# Varying a nanobody against a methyltransferase DNA-binding domain

The target is the methylated-DNA-[protein]-cysteine S-methyltransferase DNA binding domain-containing protein from Actinomycetota.

Target sequence: MTPAPPGFHPHPDPTDLTPFQQAVVGVVTTLRKGEVATYAEVADDAGHPGAGQAVANVLRRVPDLPWWRVVPAGGRLYRTHAPTQAPLLRAEGVELTEDTTGRLHVDVG

Starting nanobody, numbered sequentially along its chain: QVQLVESGGGMVQPGGSLRLSCAASGFTFTSYVMSWVRRAPGKGPEWVSDISFDGSNIWYADSVKGRFTISRDNAKNTLYLQMNSLKPEDTALYYCARIDMRRWLGKIHWGQGTQVTVSS

Here is the predicted structure of the unmutated complex.
Amino acid sequence: MTPAPPGFHPHPDPTDLTPFQQAVVGVVTTLRKGEVATYAEVADDAGHPGAGQAVANVLRRVPDLPWWRVVPAGGRLYRTHAPTQAPLLRAEGVELTEDTTGRLHVDVG
Amino acid sequence: QVQLVESGGGMVQPGGSLRLSCAASGFTFTSYVMSWVRRAPGKGPEWVSDISFDGSNIWYADSVKGRFTISRDNAKNTLYLQMNSLKPEDTALYYCARIDMRRWLGKIHWGQGTQVTVSS
């Protein structure tokens, strides 16, 4: 490992995450094919119950996470997410059902 | 660059059959979930079928289940949709689709589509 040359301007690290954000990455990467967790469950397991909204920020920021395995409360996919999320879940054998409003649901229980 | 080229569409009478193909290039085909999506006149996109990268998991929309069969030939980088017992309701522009899995809510890559028209 070679030290940086004198006068080197450090670049921002795209993975420069807070301890909470690192914990979220850790939790999400444990989800296996066909497994799902809600945003709230991920936040809880990462040590910050109630921080489910912040989990989405980590998923948006950090590439190469199995982001499709993280779902909203009740498993009800957002309409804007379903075009990309539903095919990935179905390809892992996750069953999706459609409610009367056309929203897709994953059984989270 | 990612390219998806659909073919095999055409005009057919109700009860007929067609086989759609999608030639893929510019990416590692065997690493991606692939889908068939259709768009009927005046309507939004409808996901028809999904297939896992190795073909081990397959999904069909209820409207086509039992009539359509998705398959992939990973050696030829080609996705297929066998459509049997076609109905007028199946009339649509059919697209091959690939989801960019690397990023959250990644782009869907589409081909140009192939027209399927079912009428007498």

All structures and binding effects described here are computed, not measured in a laboratory.

## 1. R103→Y/W104→F

In the binder's CDR3 loop, R103 makes a backbone hydrogen bond to target W67, and W104 rests against target L59, R60, W67 and H81. The variant is predicted to outperform the starting design and becomes the baseline.

Y103 keeps the hydrogen bond and adds target A4, F8 and P63, while F104 retains all its partners except H81. The added nonpolar contact may explain the gain, though neither change can be credited alone.

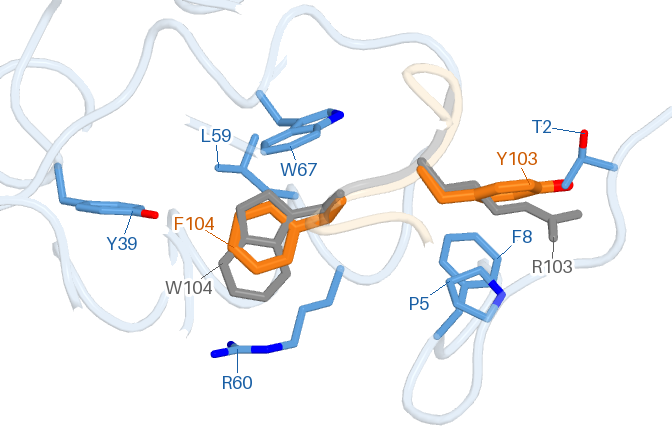
R103→Y/W104→F near target F8, L59, R60 and W67, with old side chains gray, new ones orange and target residues blue. Only one of the repeated predictions is pictured each time, with dashes for its possible hydrogen bonds; a bond that most other predictions lack is treated as absent in the text.

## 2. D50→Q

D50, in CDR2, touches target P87 and forms a salt bridge with target R90. The change produces a loss in predicted binding. Q50 reaches both residues but is neutral, which suggests that the charge pairing matters.

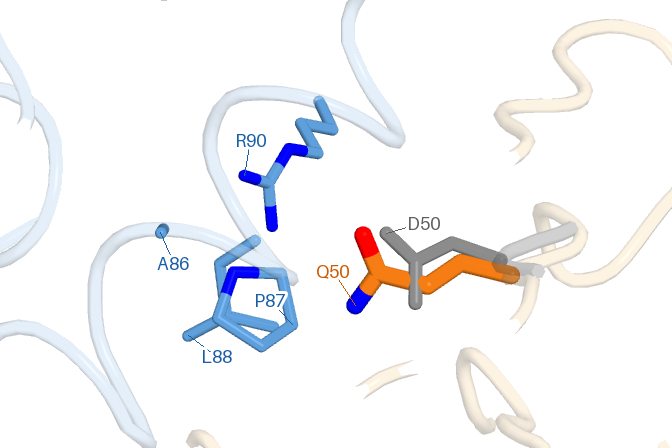
D50→Q beside target P87 and R90.

## 3. I108→L

I108, in CDR3, lies against P83 and T84 on a target helix. After the change, the modelled binder holds on more loosely than the baseline. L108 keeps only T84, although binder N57 gains a hydrogen bond to the backbone of target A91. Leucine is equally large but branches differently, so shape probably matters here.

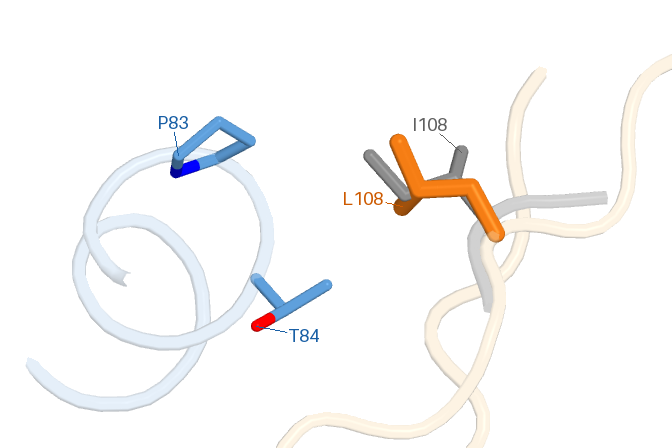
I108→L beside target P83 and T84.

## 4. F104→R

Binder F104 sits against target L59, R60 and W67. With arginine, predicted binding drops sharply, and no reliable bound arrangement emerges. A positive charge probably suits neither the nonpolar surface nor the neighboring R60.

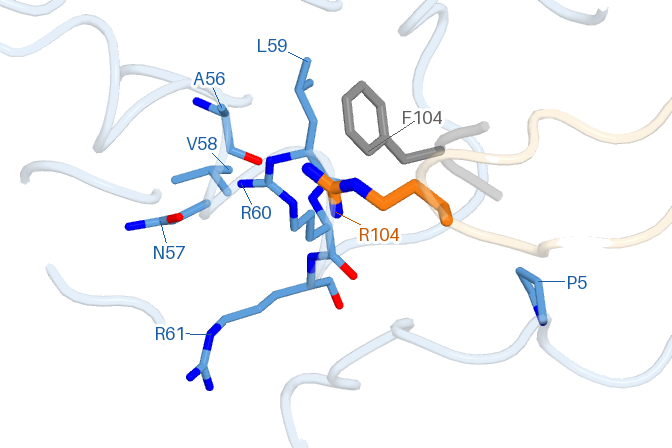
F104→R, overlaid on the baseline pose, near target L59 and R60.

## 5. Y103→M

Binder Y103 contacts target A4, F8 and P63, and its backbone bonds to W67. This variant is predicted to fall far short of the baseline. Its position on the target is uncertain, but flexible methionine may fill the ring's space poorly.

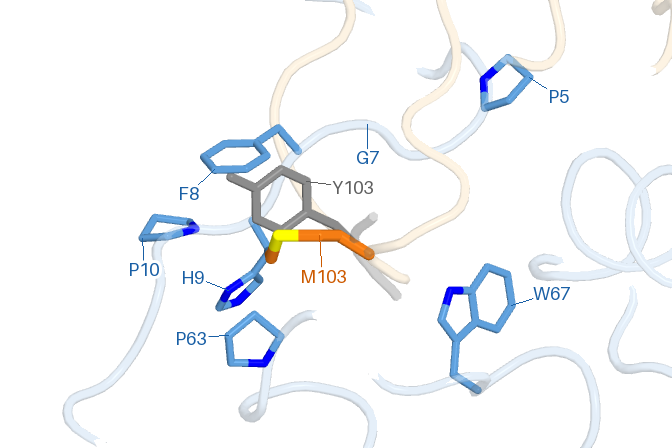
Y103→M near target F8, P63 and W67.

## 6. Y103→G

Glycine removes the binder side chain that meets target A4, F8 and P63. The computed result is a large loss in binding, with no dependable pose. Lost packing and a floppier loop could both contribute.

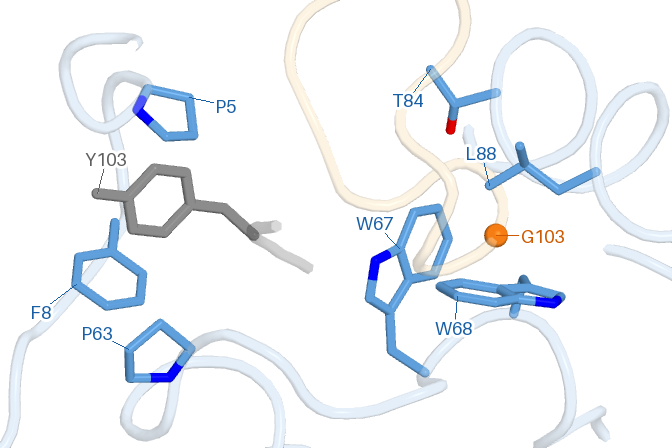
Y103→G, overlaid on the baseline pose, near target F8, P63 and W67.

## 7. K107→L

K107, in CDR3, has no lasting contact with the target. With leucine, the binder is expected to hold on far more loosely, and it cannot be placed with confidence. Direct contacts do not explain the loss.

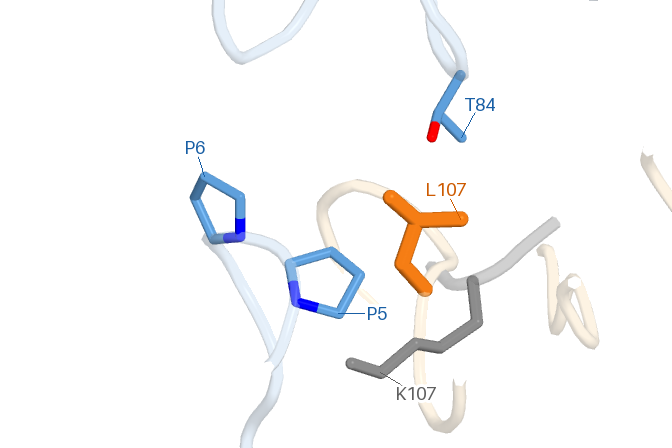
K107→L with target P5, P6 and T84.

## 8. I108→E

This change puts a charge where binder I108 meets target P83 and T84. Modelled binding falls steeply, and the pose is unresolved. Pulling a carboxylate out of water onto this largely nonpolar patch is probably costly.

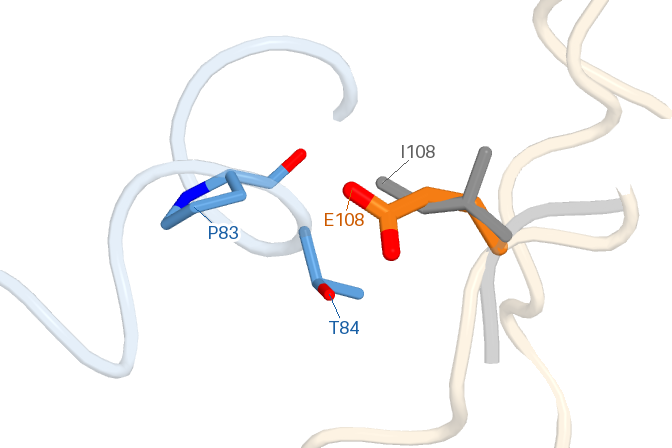
I108→E beside target P83 and T84.

## 9. D100→S

D100, in CDR3, only grazes target W67. The serine variant greatly underperforms the baseline in the prediction and has no well-defined pose. So faint a contact hardly accounts for this; the aspartate may instead help shape the loop.

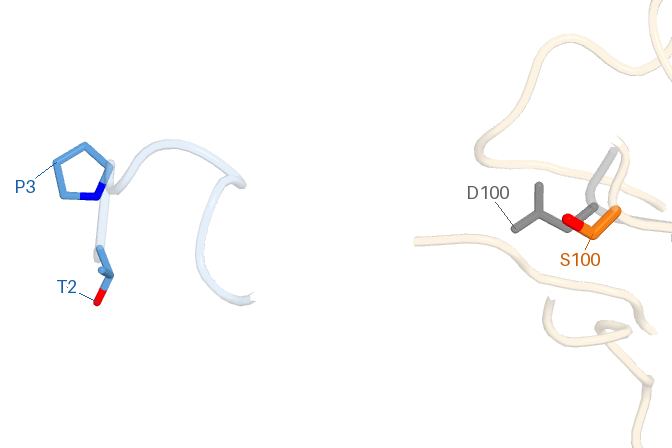
D100→S with target T2 and P3.

## 10. S52→D

S52, in CDR2, lies against target A91. Aspartate produces a large loss in predicted binding, leaving no trustworthy pose. The site may have little room for a larger, charged group.

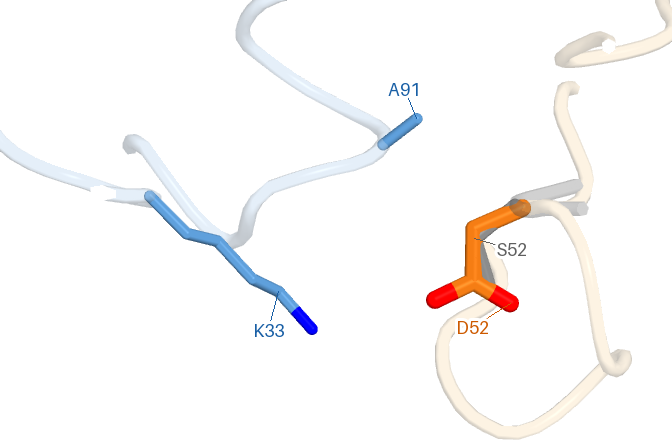
S52→D, overlaid on the baseline pose, near target K33 and A91.

## 11. S52→Y/I108→L

Binder S52 touches target A91, and binder I108 touches target P83 and T84. After both changes, the modelled grip is far looser than the baseline's.

The binder shifts. Y52 still meets A91, but L108 has no steady partner. Binder N57 loses its packing against target A91, and binder R102 its salt bridge to target D64, while the backbone of binder L105 gains a hydrogen bond to target T84. Since I108→L alone costs less, tyrosine's bulk probably adds to the damage.

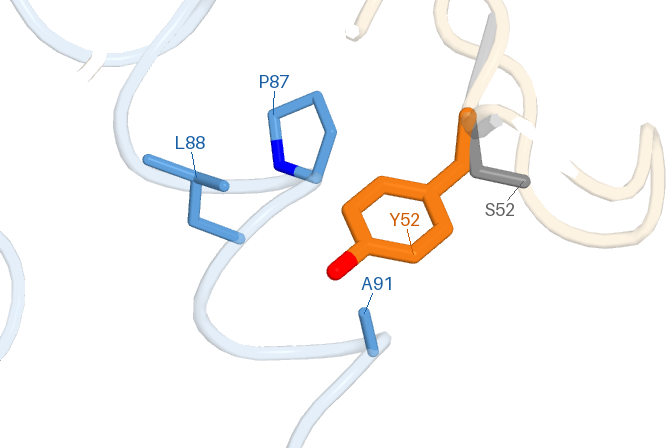
S52→Y near target P87, L88 and A91, with the old binder overlaid on the new pose.

## 12. M101→P

M101, in CDR3, contacts target W68 and L88 and makes a backbone hydrogen bond to W67. With proline, predicted binding rises, and this variant becomes the baseline.

P101 preserves those interactions. Binder F104 now reaches target H81, binder N57 bonds to the backbone of target A91, and binder L105 trades contact with target W67 for a backbone hydrogen bond to T84. Proline restricts backbone rotation and may hold the loop in a shape that fits.

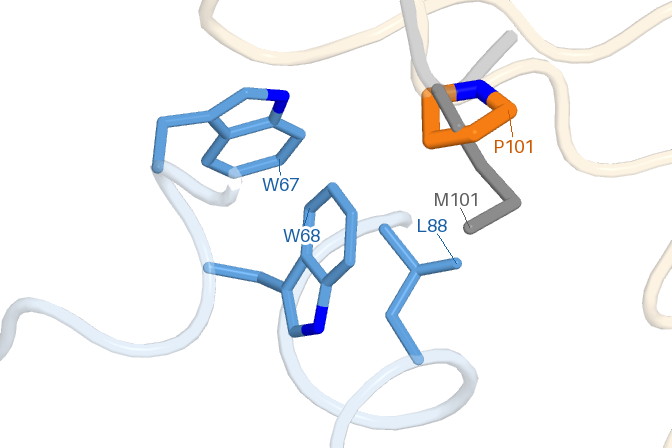
M101→P beside target W67, W68 and L88.

## 13. Y103→T/F104→P

Binder Y103 now touches target F8 and P63 and bonds to W67, while binder F104 meets target L59, R60, W67 and H81. The variant is predicted to underperform the baseline.

In a shifted pose, T103 keeps only the backbone bond, and P104 lies against target R60, R61 and P63. Binder L105 picks up target R60 and W67, but binder I108 loses target P83. Removing both rings probably sacrifices too much packing, though their separate shares are unknown.

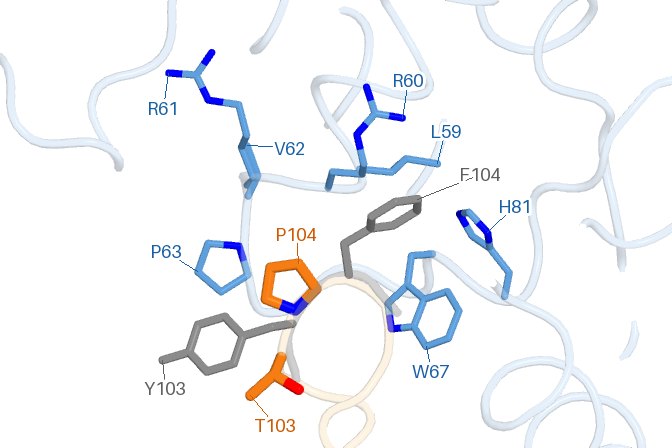
Y103→T/F104→P near target R60, R61, P63 and W67.

## 14. F104→R

This change is now made with P101 present, where binder F104 contacts target L59, R60, W67 and H81. It produces a large computed loss in binding.

R104 merely brushes R60. Binder R102 loses its backbone bond to target D64, and binder Y103 loses target P63 and the bond to W67. A poorly accommodated charge seems to unseat the neighboring residues too.

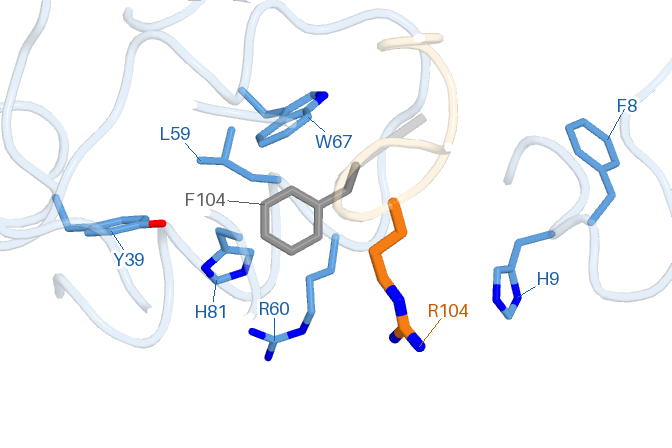
F104→R near target L59, R60, W67 and H81.

## 15. R102→S

R102, in CDR3, engages target loop residue D64 through packing, a salt bridge and a hydrogen bond between backbones. With serine, the binder is predicted to hold on about as tightly, and the baseline keeps R102. Only the backbone bond survives, suggesting that this salt bridge adds little.

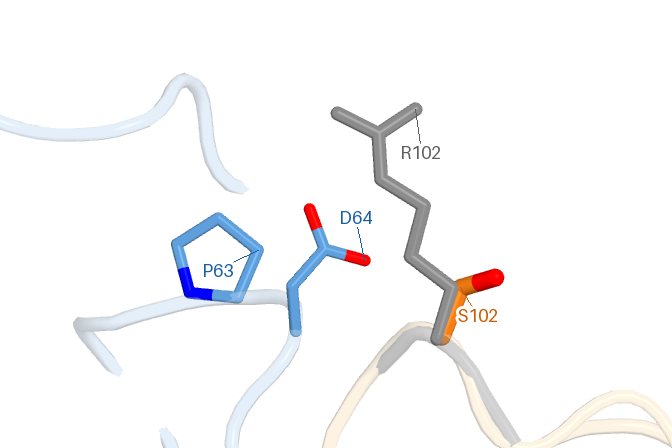
R102→S beside target P63 and D64.

## 16. L105→P

L105, in CDR3, touches target H81, and its backbone bonds to target T84. Modelled binding rises with proline, and the change is carried forward.

P105 keeps both interactions, while binder Y103 loses its hydrogen bond to target W67. The contacts do not explain the gain; a stiffer loop may give up less freedom on binding.

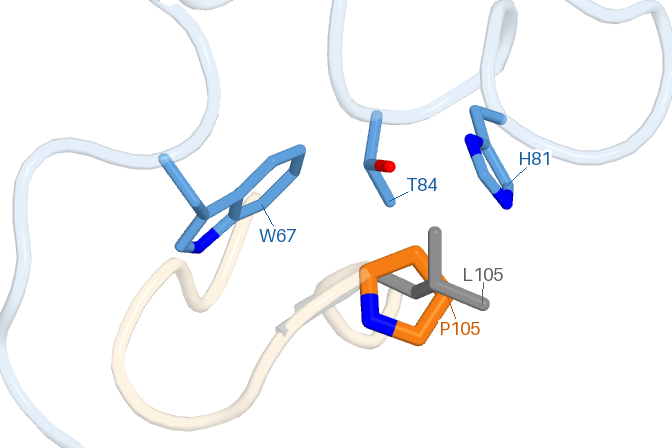
L105→P beside target W67, H81 and T84.

## 17. F53→E/F104→P

F53, in CDR2, has no consistent target partner, while binder F104 meets target L59, R60, W67 and H81. The variant roughly matches the baseline in predicted binding and is not adopted.

E53 also lacks a steady partner, and P104 keeps all but H81. Binder R102 and Y103 gain contact with target P63 and V62, respectively. In this setting, a compact nonpolar ring appears able to stand in for an aromatic one.

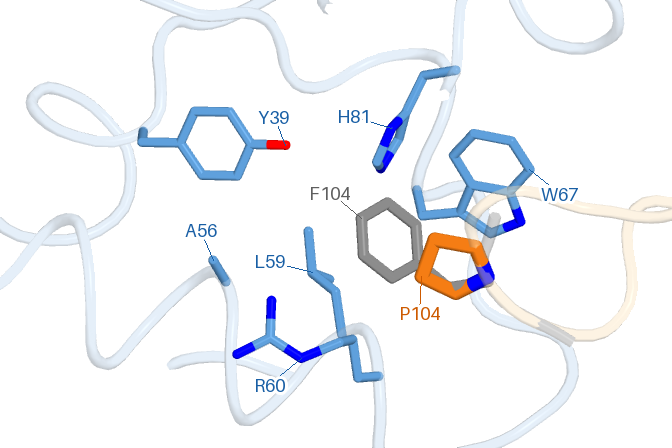
F104→P near target L59, R60, W67 and H81.

## 18. I99→K

I99, in CDR3, nestles against T84, P87 and L88 on the target helix. Lysine produces a large loss in expected binding, with no convincing pose. Burying a charge against this mostly nonpolar surface is the likely problem.

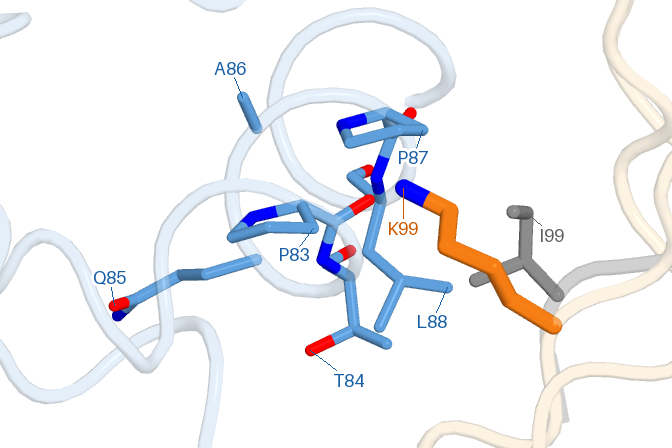
I99→K, overlaid on the baseline pose, near target T84, P87 and L88.

## 19. Y103→L

Binder Y103 rests on target F8 and P63. With leucine, the modelled binder holds on about as tightly, and the baseline keeps tyrosine.

L103 contacts target R60 and P63, while binder R102 stops packing against target D64. Alternative packing may compensate for losing F8. Methionine fares much worse, but in a baseline lacking both prolines, so the comparison is indirect.

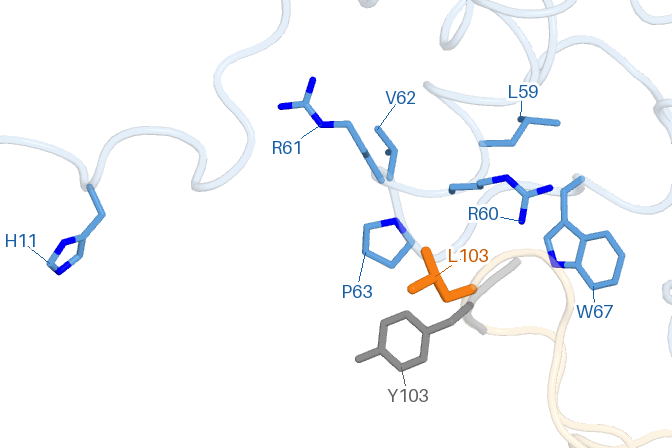
Y103→L near target R60, P63 and W67.

## The best design and what the target favors

The best design is variant 16, carrying M101→P/R103→Y/W104→F/L105→P. Its predicted binding is far better than that of the start, and its interface is modelled with confidence.

Final sequence: QVQLVESGGGMVQPGGSLRLSCAASGFTFTSYVMSWVRRAPGKGPEWVSDISFDGSNIWYADSVKGRFTISRDNAKNTLYLQMNSLKPEDTALYYCARIDPRYFPGKIHWGQGTQVTVSS

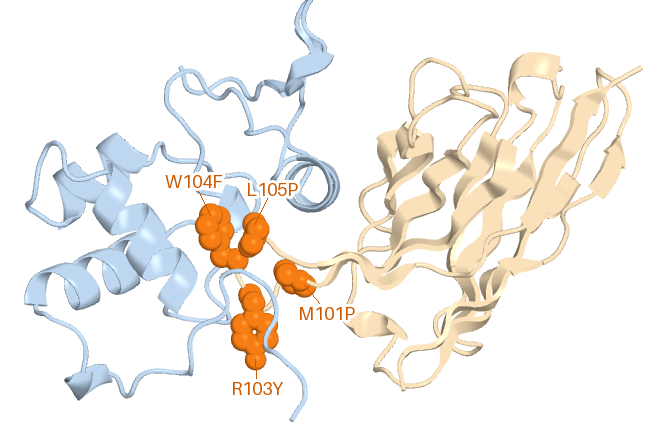
The final complex, with the target pale blue, the binder pale orange and the changed side chains as orange spheres.

Along the target helix from P83 to A91, the predictions favor isoleucine at binder positions 99 and 108, a small serine at 52, and aspartate at 50 to pair with target R90. Binder V33, W47, N57 and W59 also line this helix, but are untested.

Around target W67, they favor prolines at binder positions 101 and 105, a nonpolar ring at 104, and tyrosine at 103, where leucine does about as well once both prolines are present. Position 102 seems to contribute mainly through its backbone.

The predictions argue against charge at binder positions 99, 104 and 108, leucine at 108, bulk or negative charge at 52, neutralizing D50, and glycine or methionine at 103. They also favor keeping binder D100 and K107, even though these residues make little or no contact with the target.